Reading a nanobody interface one swap at a time

The target is base plate wedge protein 53 from Microbulbifer, or possibly one domain of it. Its binding site is rich in acidic residues and spans several strands, their neighbouring loops and a helical patch.

Target sequence: MDEDFAPRESDLSQTYREGDVTVQIDIYEDGEGGWLLEIVDENNNSTVWEDSFDTEQEALDEALDALREEGIAAFVGPVQEADEHW

Starting nanobody: EVQLLESGGGEVQPGGSLRLSCAASGFKIRRAVMSWYRQAPGKQREWVSTIGPRGITDYAESVKGRFTISRDNAKNTLYLQMSSLRAEDTAVYYCAKQGAYSPSKGLGDNLYWGQGTLVTVKP

Predicted structure:
Amino acid sequence: MDEDFAPRESDLSQTYREGDVTVQIDIYEDGEGGWLLEIVDENNNSTVWEDSFDTEQEALDEALDALREEGIAAFVGPVQEADEHW
Amino acid sequence: EVQLLESGGGEVQPGGSLRLSCAASGFKIRRAVMSWYRQAPGKQREWVSTIGPRGITDYAESVKGRFTISRDNAKNTLYLQMSSLRAEDTAVYYCAKQGAYSPSKGLGDNLYWGQGTLVTVKP
């Protein structure tokens, strides 16, 4: 009974590249009519937004704004932390 | 304010089971990356298990198949079901929350930690 948390992923989810570095922008339903946002690096380090977005496009716009503001390197974690949970 | 309160630790015989709980407040666990860590006496704190917002779980090799991380989003509580316990599982177990990004604060938050709960597996 734990499949309740397999949310639908948005078609706006995409790979973002800057130079040799890539991250995944993952946008998926929060189960309450909104959308959650994560950015996941090549070592499965995850950066999460705590608040939901009203639309998928707002989530994507925020991901792109954060990447521009902080730079892609800010979302890449250490190699030793190759698990997705930091 | 983020607060994490662990409970459920105690003494157990080898091969036994315990369920640890972590009551969270100040945020919704269903939207967070949540982890368990442990620290044995005289050793460095080590990662045990993680569950992400989408419910995807991961485990340290030393506990895989014996420990199960889960959560109850309605109770805002994280769990660690431990079975087939061994003496080397003796440690203080900590609940941890990964910091979230926001436009006003940006990145920079590390893990938020609970106070820990002691698990002792008798030799």

All structures and changes in binding described here come from a computer's assessment of predicted interfaces, with nothing measured. Residues are numbered sequentially along each chain, not by an antibody scheme. Each variant makes one swap in the binder and is compared with the best design so far, initially the starting nanobody.

What does K97H do in CDR3, where the lysine only grazes target E50?

Result: The swap is predicted to weaken binding. The variant cannot be placed reliably on the target, so its contacts offer no explanation, though losing a positive charge near a glutamate may matter.

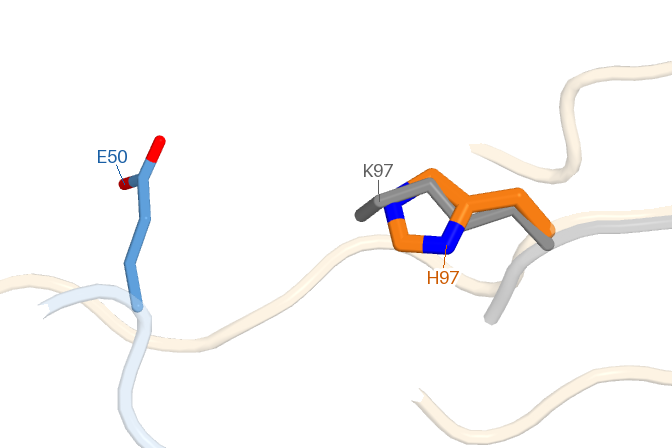
K97H beside target E50, with the old side chain gray, the new one orange and target residues blue. In every panel, a dashed line is a polar contact in that particular model; the text counts only contacts that most of the models share.

Binder Y101, also in CDR3, pairs its backbone with that of target V48, rests against W49, A66, E70 and F75, and hydrogen-bonds to E70. How does Y101M fare?

Result: It is predicted to destabilize the complex. No dependable arrangement emerges, but methionine has neither the ring nor the hydroxyl that tyrosine uses here.

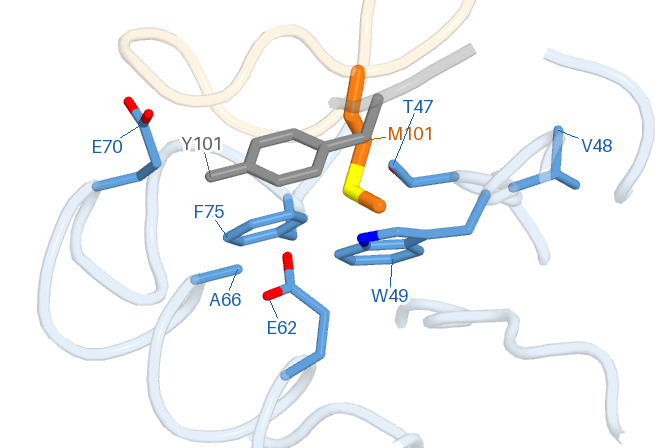
Y101M, laid onto the earlier design's pose, with target V48, W49, A66, E70 and F75.

Next door, binder A100 lies against target V48 and E50. What follows from A100V?

Result: This variant is predicted to bind more weakly. Its placement is uncertain, so it is only a guess that the branched valine needs more room than the site offers.

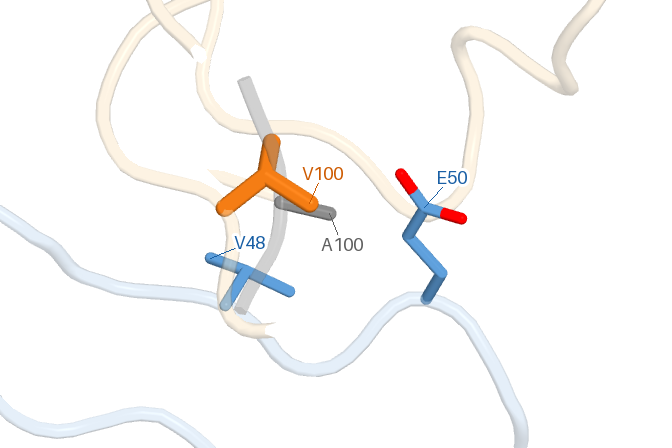
A100V with target V48 and E50.

In CDR2, R54 forms salt bridges with target E9, D26 and E38 and leans on P7, D26 and Y28. What happens with R54Y?

Result: The swap is predicted to be harmful. There is no trustworthy structure to inspect, but a neutral tyrosine presumably cannot replace arginine's attraction to the acidic cluster.

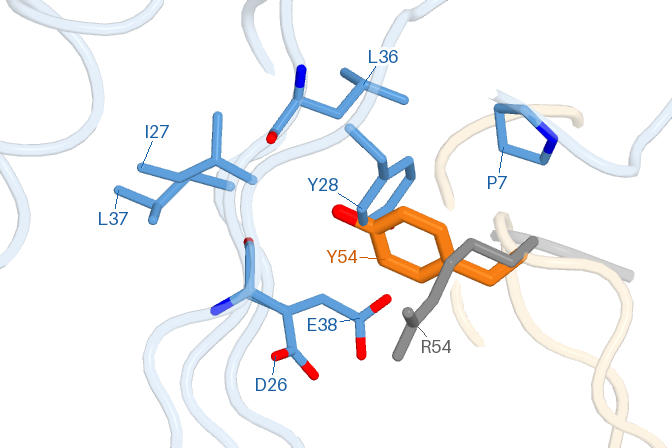
R54Y, laid onto the earlier design's pose, with target P7, D26, Y28 and E38.

Its CDR2 neighbour P53 touches target E38 and V48. What does P53L bring?

Result: It is predicted to be harmless but no real gain, and is not kept. Leucine holds on to target V48 and exchanges E38 for Y28, apparently an even trade.

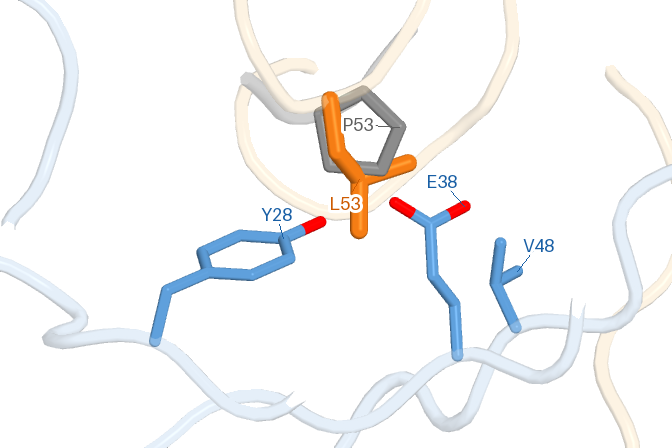
P53L with target Y28, E38 and V48.

Back at binder R54, with its salt bridges to target E9, D26 and E38, how does the aliphatic swap R54L compare?

Result: Weaker binding is predicted. The model does not settle on a convincing complex, and the missing charge is again the likely cause.

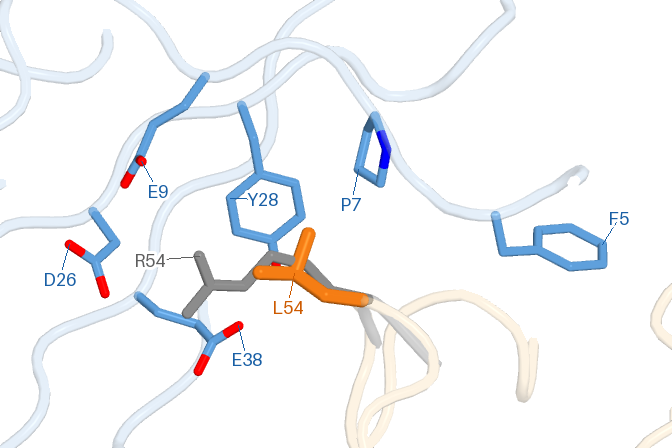
R54L, laid onto the earlier design's pose, with target P7, E9, D26, Y28 and E38.

G52 in CDR2 has no side chain and no lasting contact with the target. What happens when G52K puts a long, charged residue there?

Result: The variant is predicted to bind far more tightly and becomes the best design so far. K52 hydrogen-bonds to the backbone of target N44 and to S46, and also lies against S46, while binder P53 loses touch with target E38. The lysine probably helps by reaching polar groups that glycine could not. It forms no salt bridge in the model, despite the acidic surroundings.

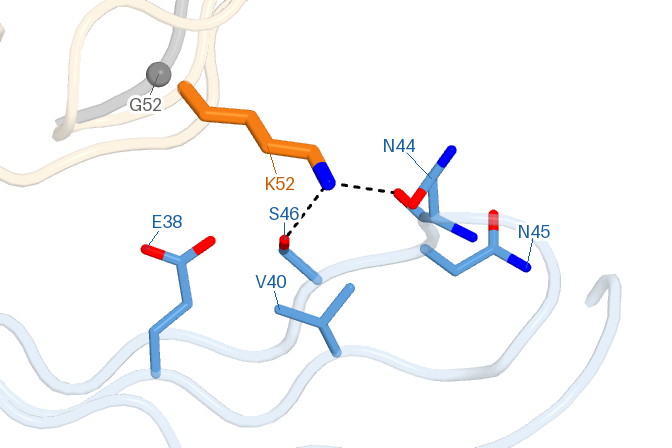
G52K with target E38, N44, N45 and S46.

With K52 in place, R31 in CDR1 makes a salt bridge with target D30, touches L36 and E50, and hydrogen-bonds to target S52 and the E50 backbone. What is the effect of R31N?

Result: It is predicted to strengthen binding and is carried forward with G52K. Asparagine keeps the packing on target L36 and E50 and the bond to the E50 backbone, but gives up D30 and S52. The binder shifts, and its R30 loses a hydrogen bond to the target D30 backbone. These losses do not explain a gain; perhaps the shorter side chain lets the loop sit more comfortably.

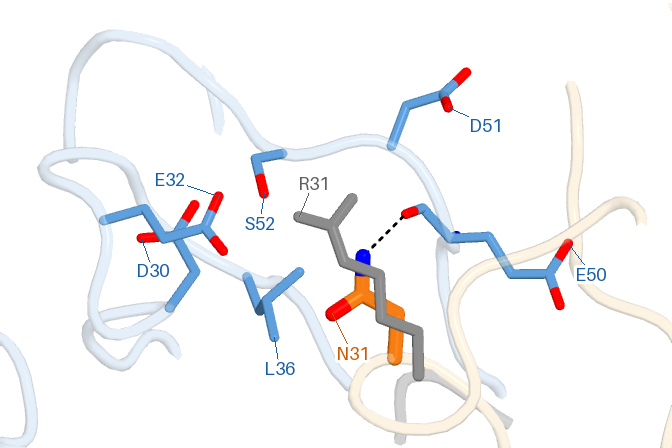
R31N with target D30, L36, E50 and S52.

Binder Y101 still sits among target W49, A66 and F75, with a hydrogen bond to the acidic E70. How does Y101R do?

Result: The swap is predicted to destabilize the complex. Arginine makes a salt bridge with target E70, pairs its backbone with V48 and E50, and touches T47, W49 and F75, but not A66. The binder moves, its K97 loses a salt bridge to target E50, and its L107 leaves target A74 and F75. Although binder R30 regains its bond to target D30, the new contacts seem not to repay the disruption.

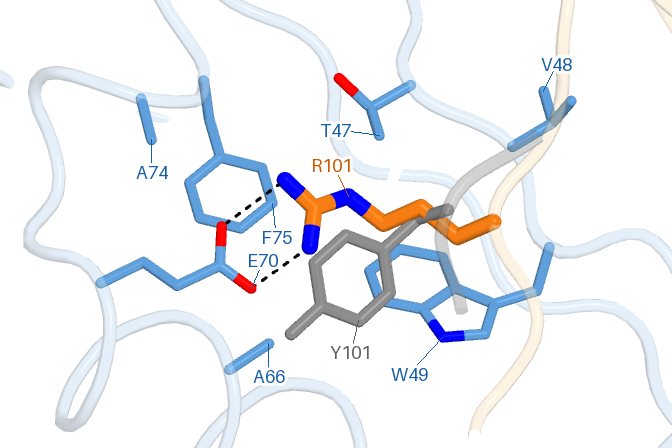
Y101R with target T47, V48, W49, E70 and F75.

In CDR1, R30 now hydrogen-bonds to the backbone of target E29. What comes of R30Q?

Result: This variant is predicted to bind more weakly. The binder shifts and glutamine finds no consistent partner, suggesting that arginine's reach or charge is needed at this acidic edge.

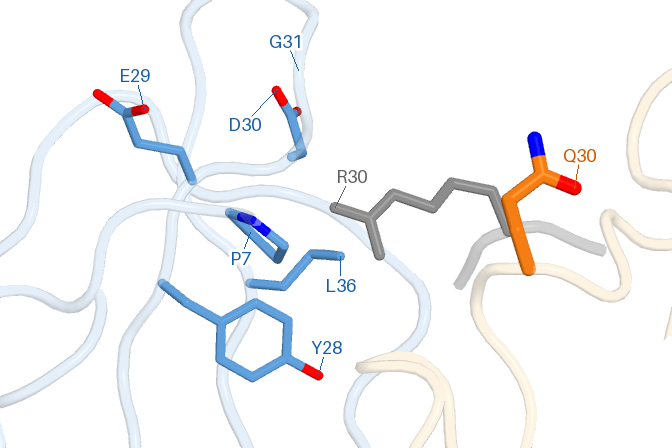
R30Q with target Y28, E29, D30 and L36.

Binder Y101 uses its backbone to bond with target V48 and its side chain to reach W49 and the helical patch. What does Y101P make of that arrangement?

Result: It is predicted to weaken binding greatly. Proline touches only target T47 and W49, and the backbone pairing is gone. Binder R54 also loses target E9 and binder A100 loses V48, though some new packing appears elsewhere. With neither an amide hydrogen nor an aromatic ring, proline probably undoes both of tyrosine's roles at once.

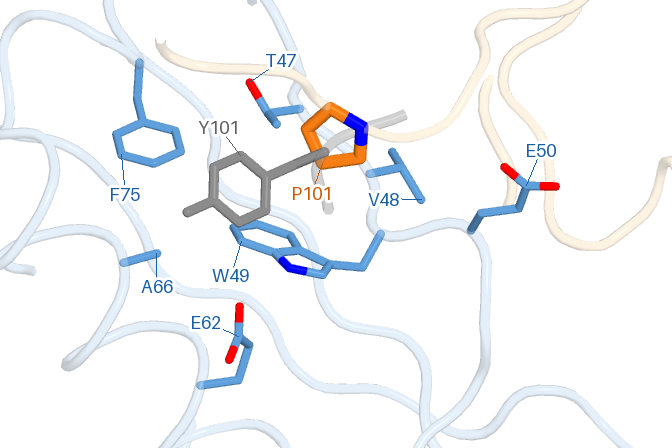
Y101P with target T47, V48, W49, A66 and F75.

In the best design so far, P53 in CDR2 contacts only target V48. Where does P53I lead?

Result: The swap is predicted to be very harmful. Isoleucine touches more of the target, namely Y28, L36, E38 and V48, while binder Y101 trades target F75 for T47. The contacts hardly explain so large a drop. Since leucine was tolerated before G52K and R31N, the trouble may be isoleucine's branching near the backbone, or its changed neighbours.

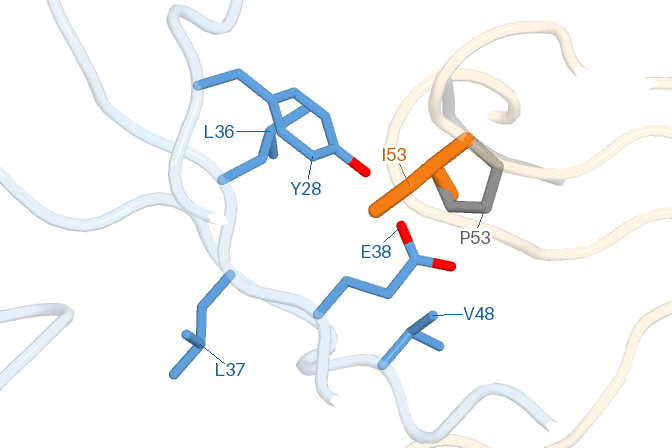
P53I with target Y28, L36, E38 and V48.

F27 in CDR1 just brushes target E50. What about the more polar ring of F27H?

Result: A less stable complex is predicted. Histidine rests against target E50 and hydrogen-bonds to it, and the shifted binder adds contacts with target E38 and Q80. These gains leave the outcome unexplained, although phenylalanine may be supporting the shape of CDR1.

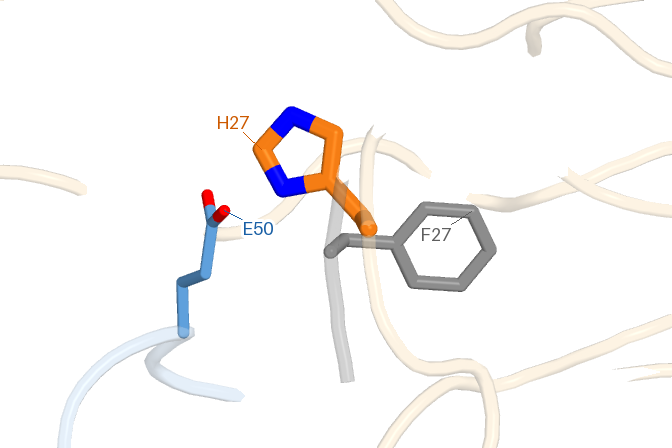
F27H with target E50.

Binder R54 now bridges to target E9 and D26 and lies against P7 and Y28. How does R54L fare with K52 and N31 present?

Result: It is predicted to bind far more weakly. Leucine preserves the packing against target P7 and Y28, but the salt bridges vanish and the binder shifts. This points to charge as a main contribution of the arginine.

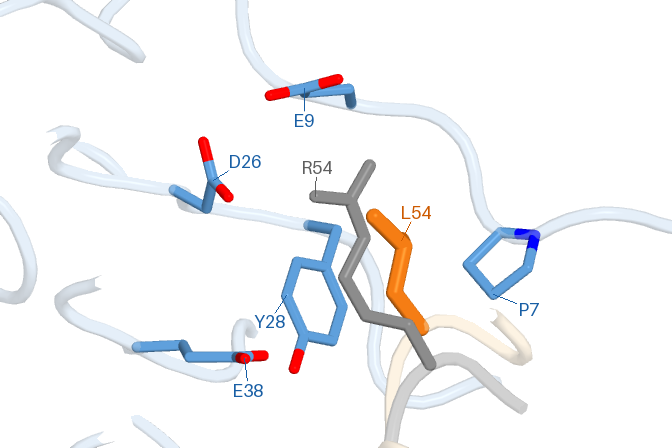
R54L with target P7, E9, D26 and Y28.

L107 in CDR3 sits against target A74 and F75 on the helical patch. What does L107P do?

Result: The swap is predicted to stabilize the complex and joins the best design so far. Proline touches the same target residues, and binder A100 loses its contact with target V48, so the contacts give no clear reason. One possibility is that proline stiffens CDR3 in a shape suited to the site.

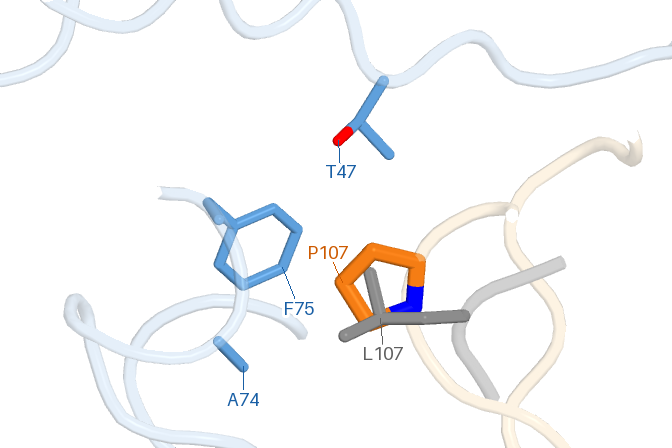
L107P with target T47, A74 and F75.

D58 in CDR2 makes only glancing contact with target Q80. What follows when D58Q removes its charge?

Result: Binding is predicted to stay about the same, and the swap is not kept. Glutamine merely skims target N44 and Q80, which suggests a peripheral position.

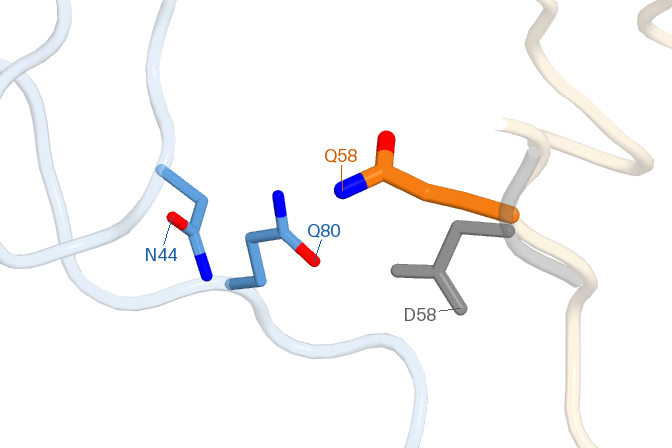
D58Q with target N44 and Q80.

The best design overall carries G52K, R31N and L107P. It is predicted to bind far more tightly than the starting nanobody, and its interface is modelled with confidence.

Final nanobody: EVQLLESGGGEVQPGGSLRLSCAASGFKIRNAVMSWYRQAPGKQREWVSTIKPRGITDYAESVKGRFTISRDNAKNTLYLQMSSLRAEDTAVYYCAKQGAYSPSKGPGDNLYWGQGTLVTVKP

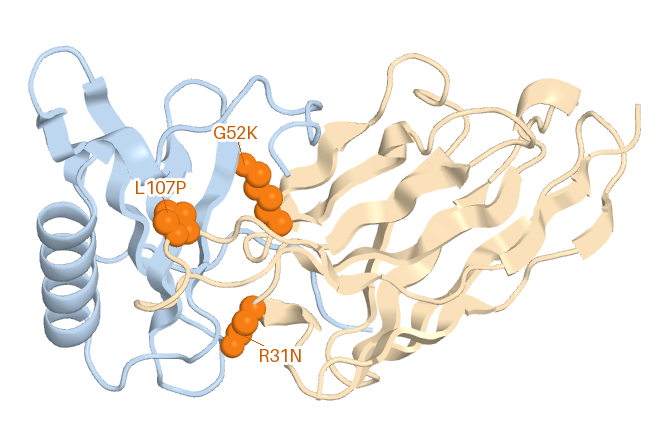
The final complex, with the target pale blue, the binder pale orange and the side chains changed by G52K, R31N and L107P as orange spheres.

What, then, does this target want from a binder? The predictions favor positive side chains placed against its acidic groups: binder R54 at target E9 and D26, binder K97 at target E50 and, though untested by any swap, binder K28 at target E32. They also favor long hydrogen-bond donors, with binder K52 reaching target N44 and S46 and binder R30 reaching the target E29 backbone. Charge is not preferred everywhere, since the compact asparagine does better than arginine at binder position 31.

In CDR3, the predictions favor tyrosine at 101, where it pairs with the target strand at V48, packs among W49, A66 and F75, and bonds to E70. They prefer alanine to valine at binder position 100, and proline to leucine at 107, against target A74 and F75. They argue against removing the charge at binder positions 30, 54 or 97, replacing Y101, or putting isoleucine at 53 or histidine at 27, even though those last two swaps add contacts with the target.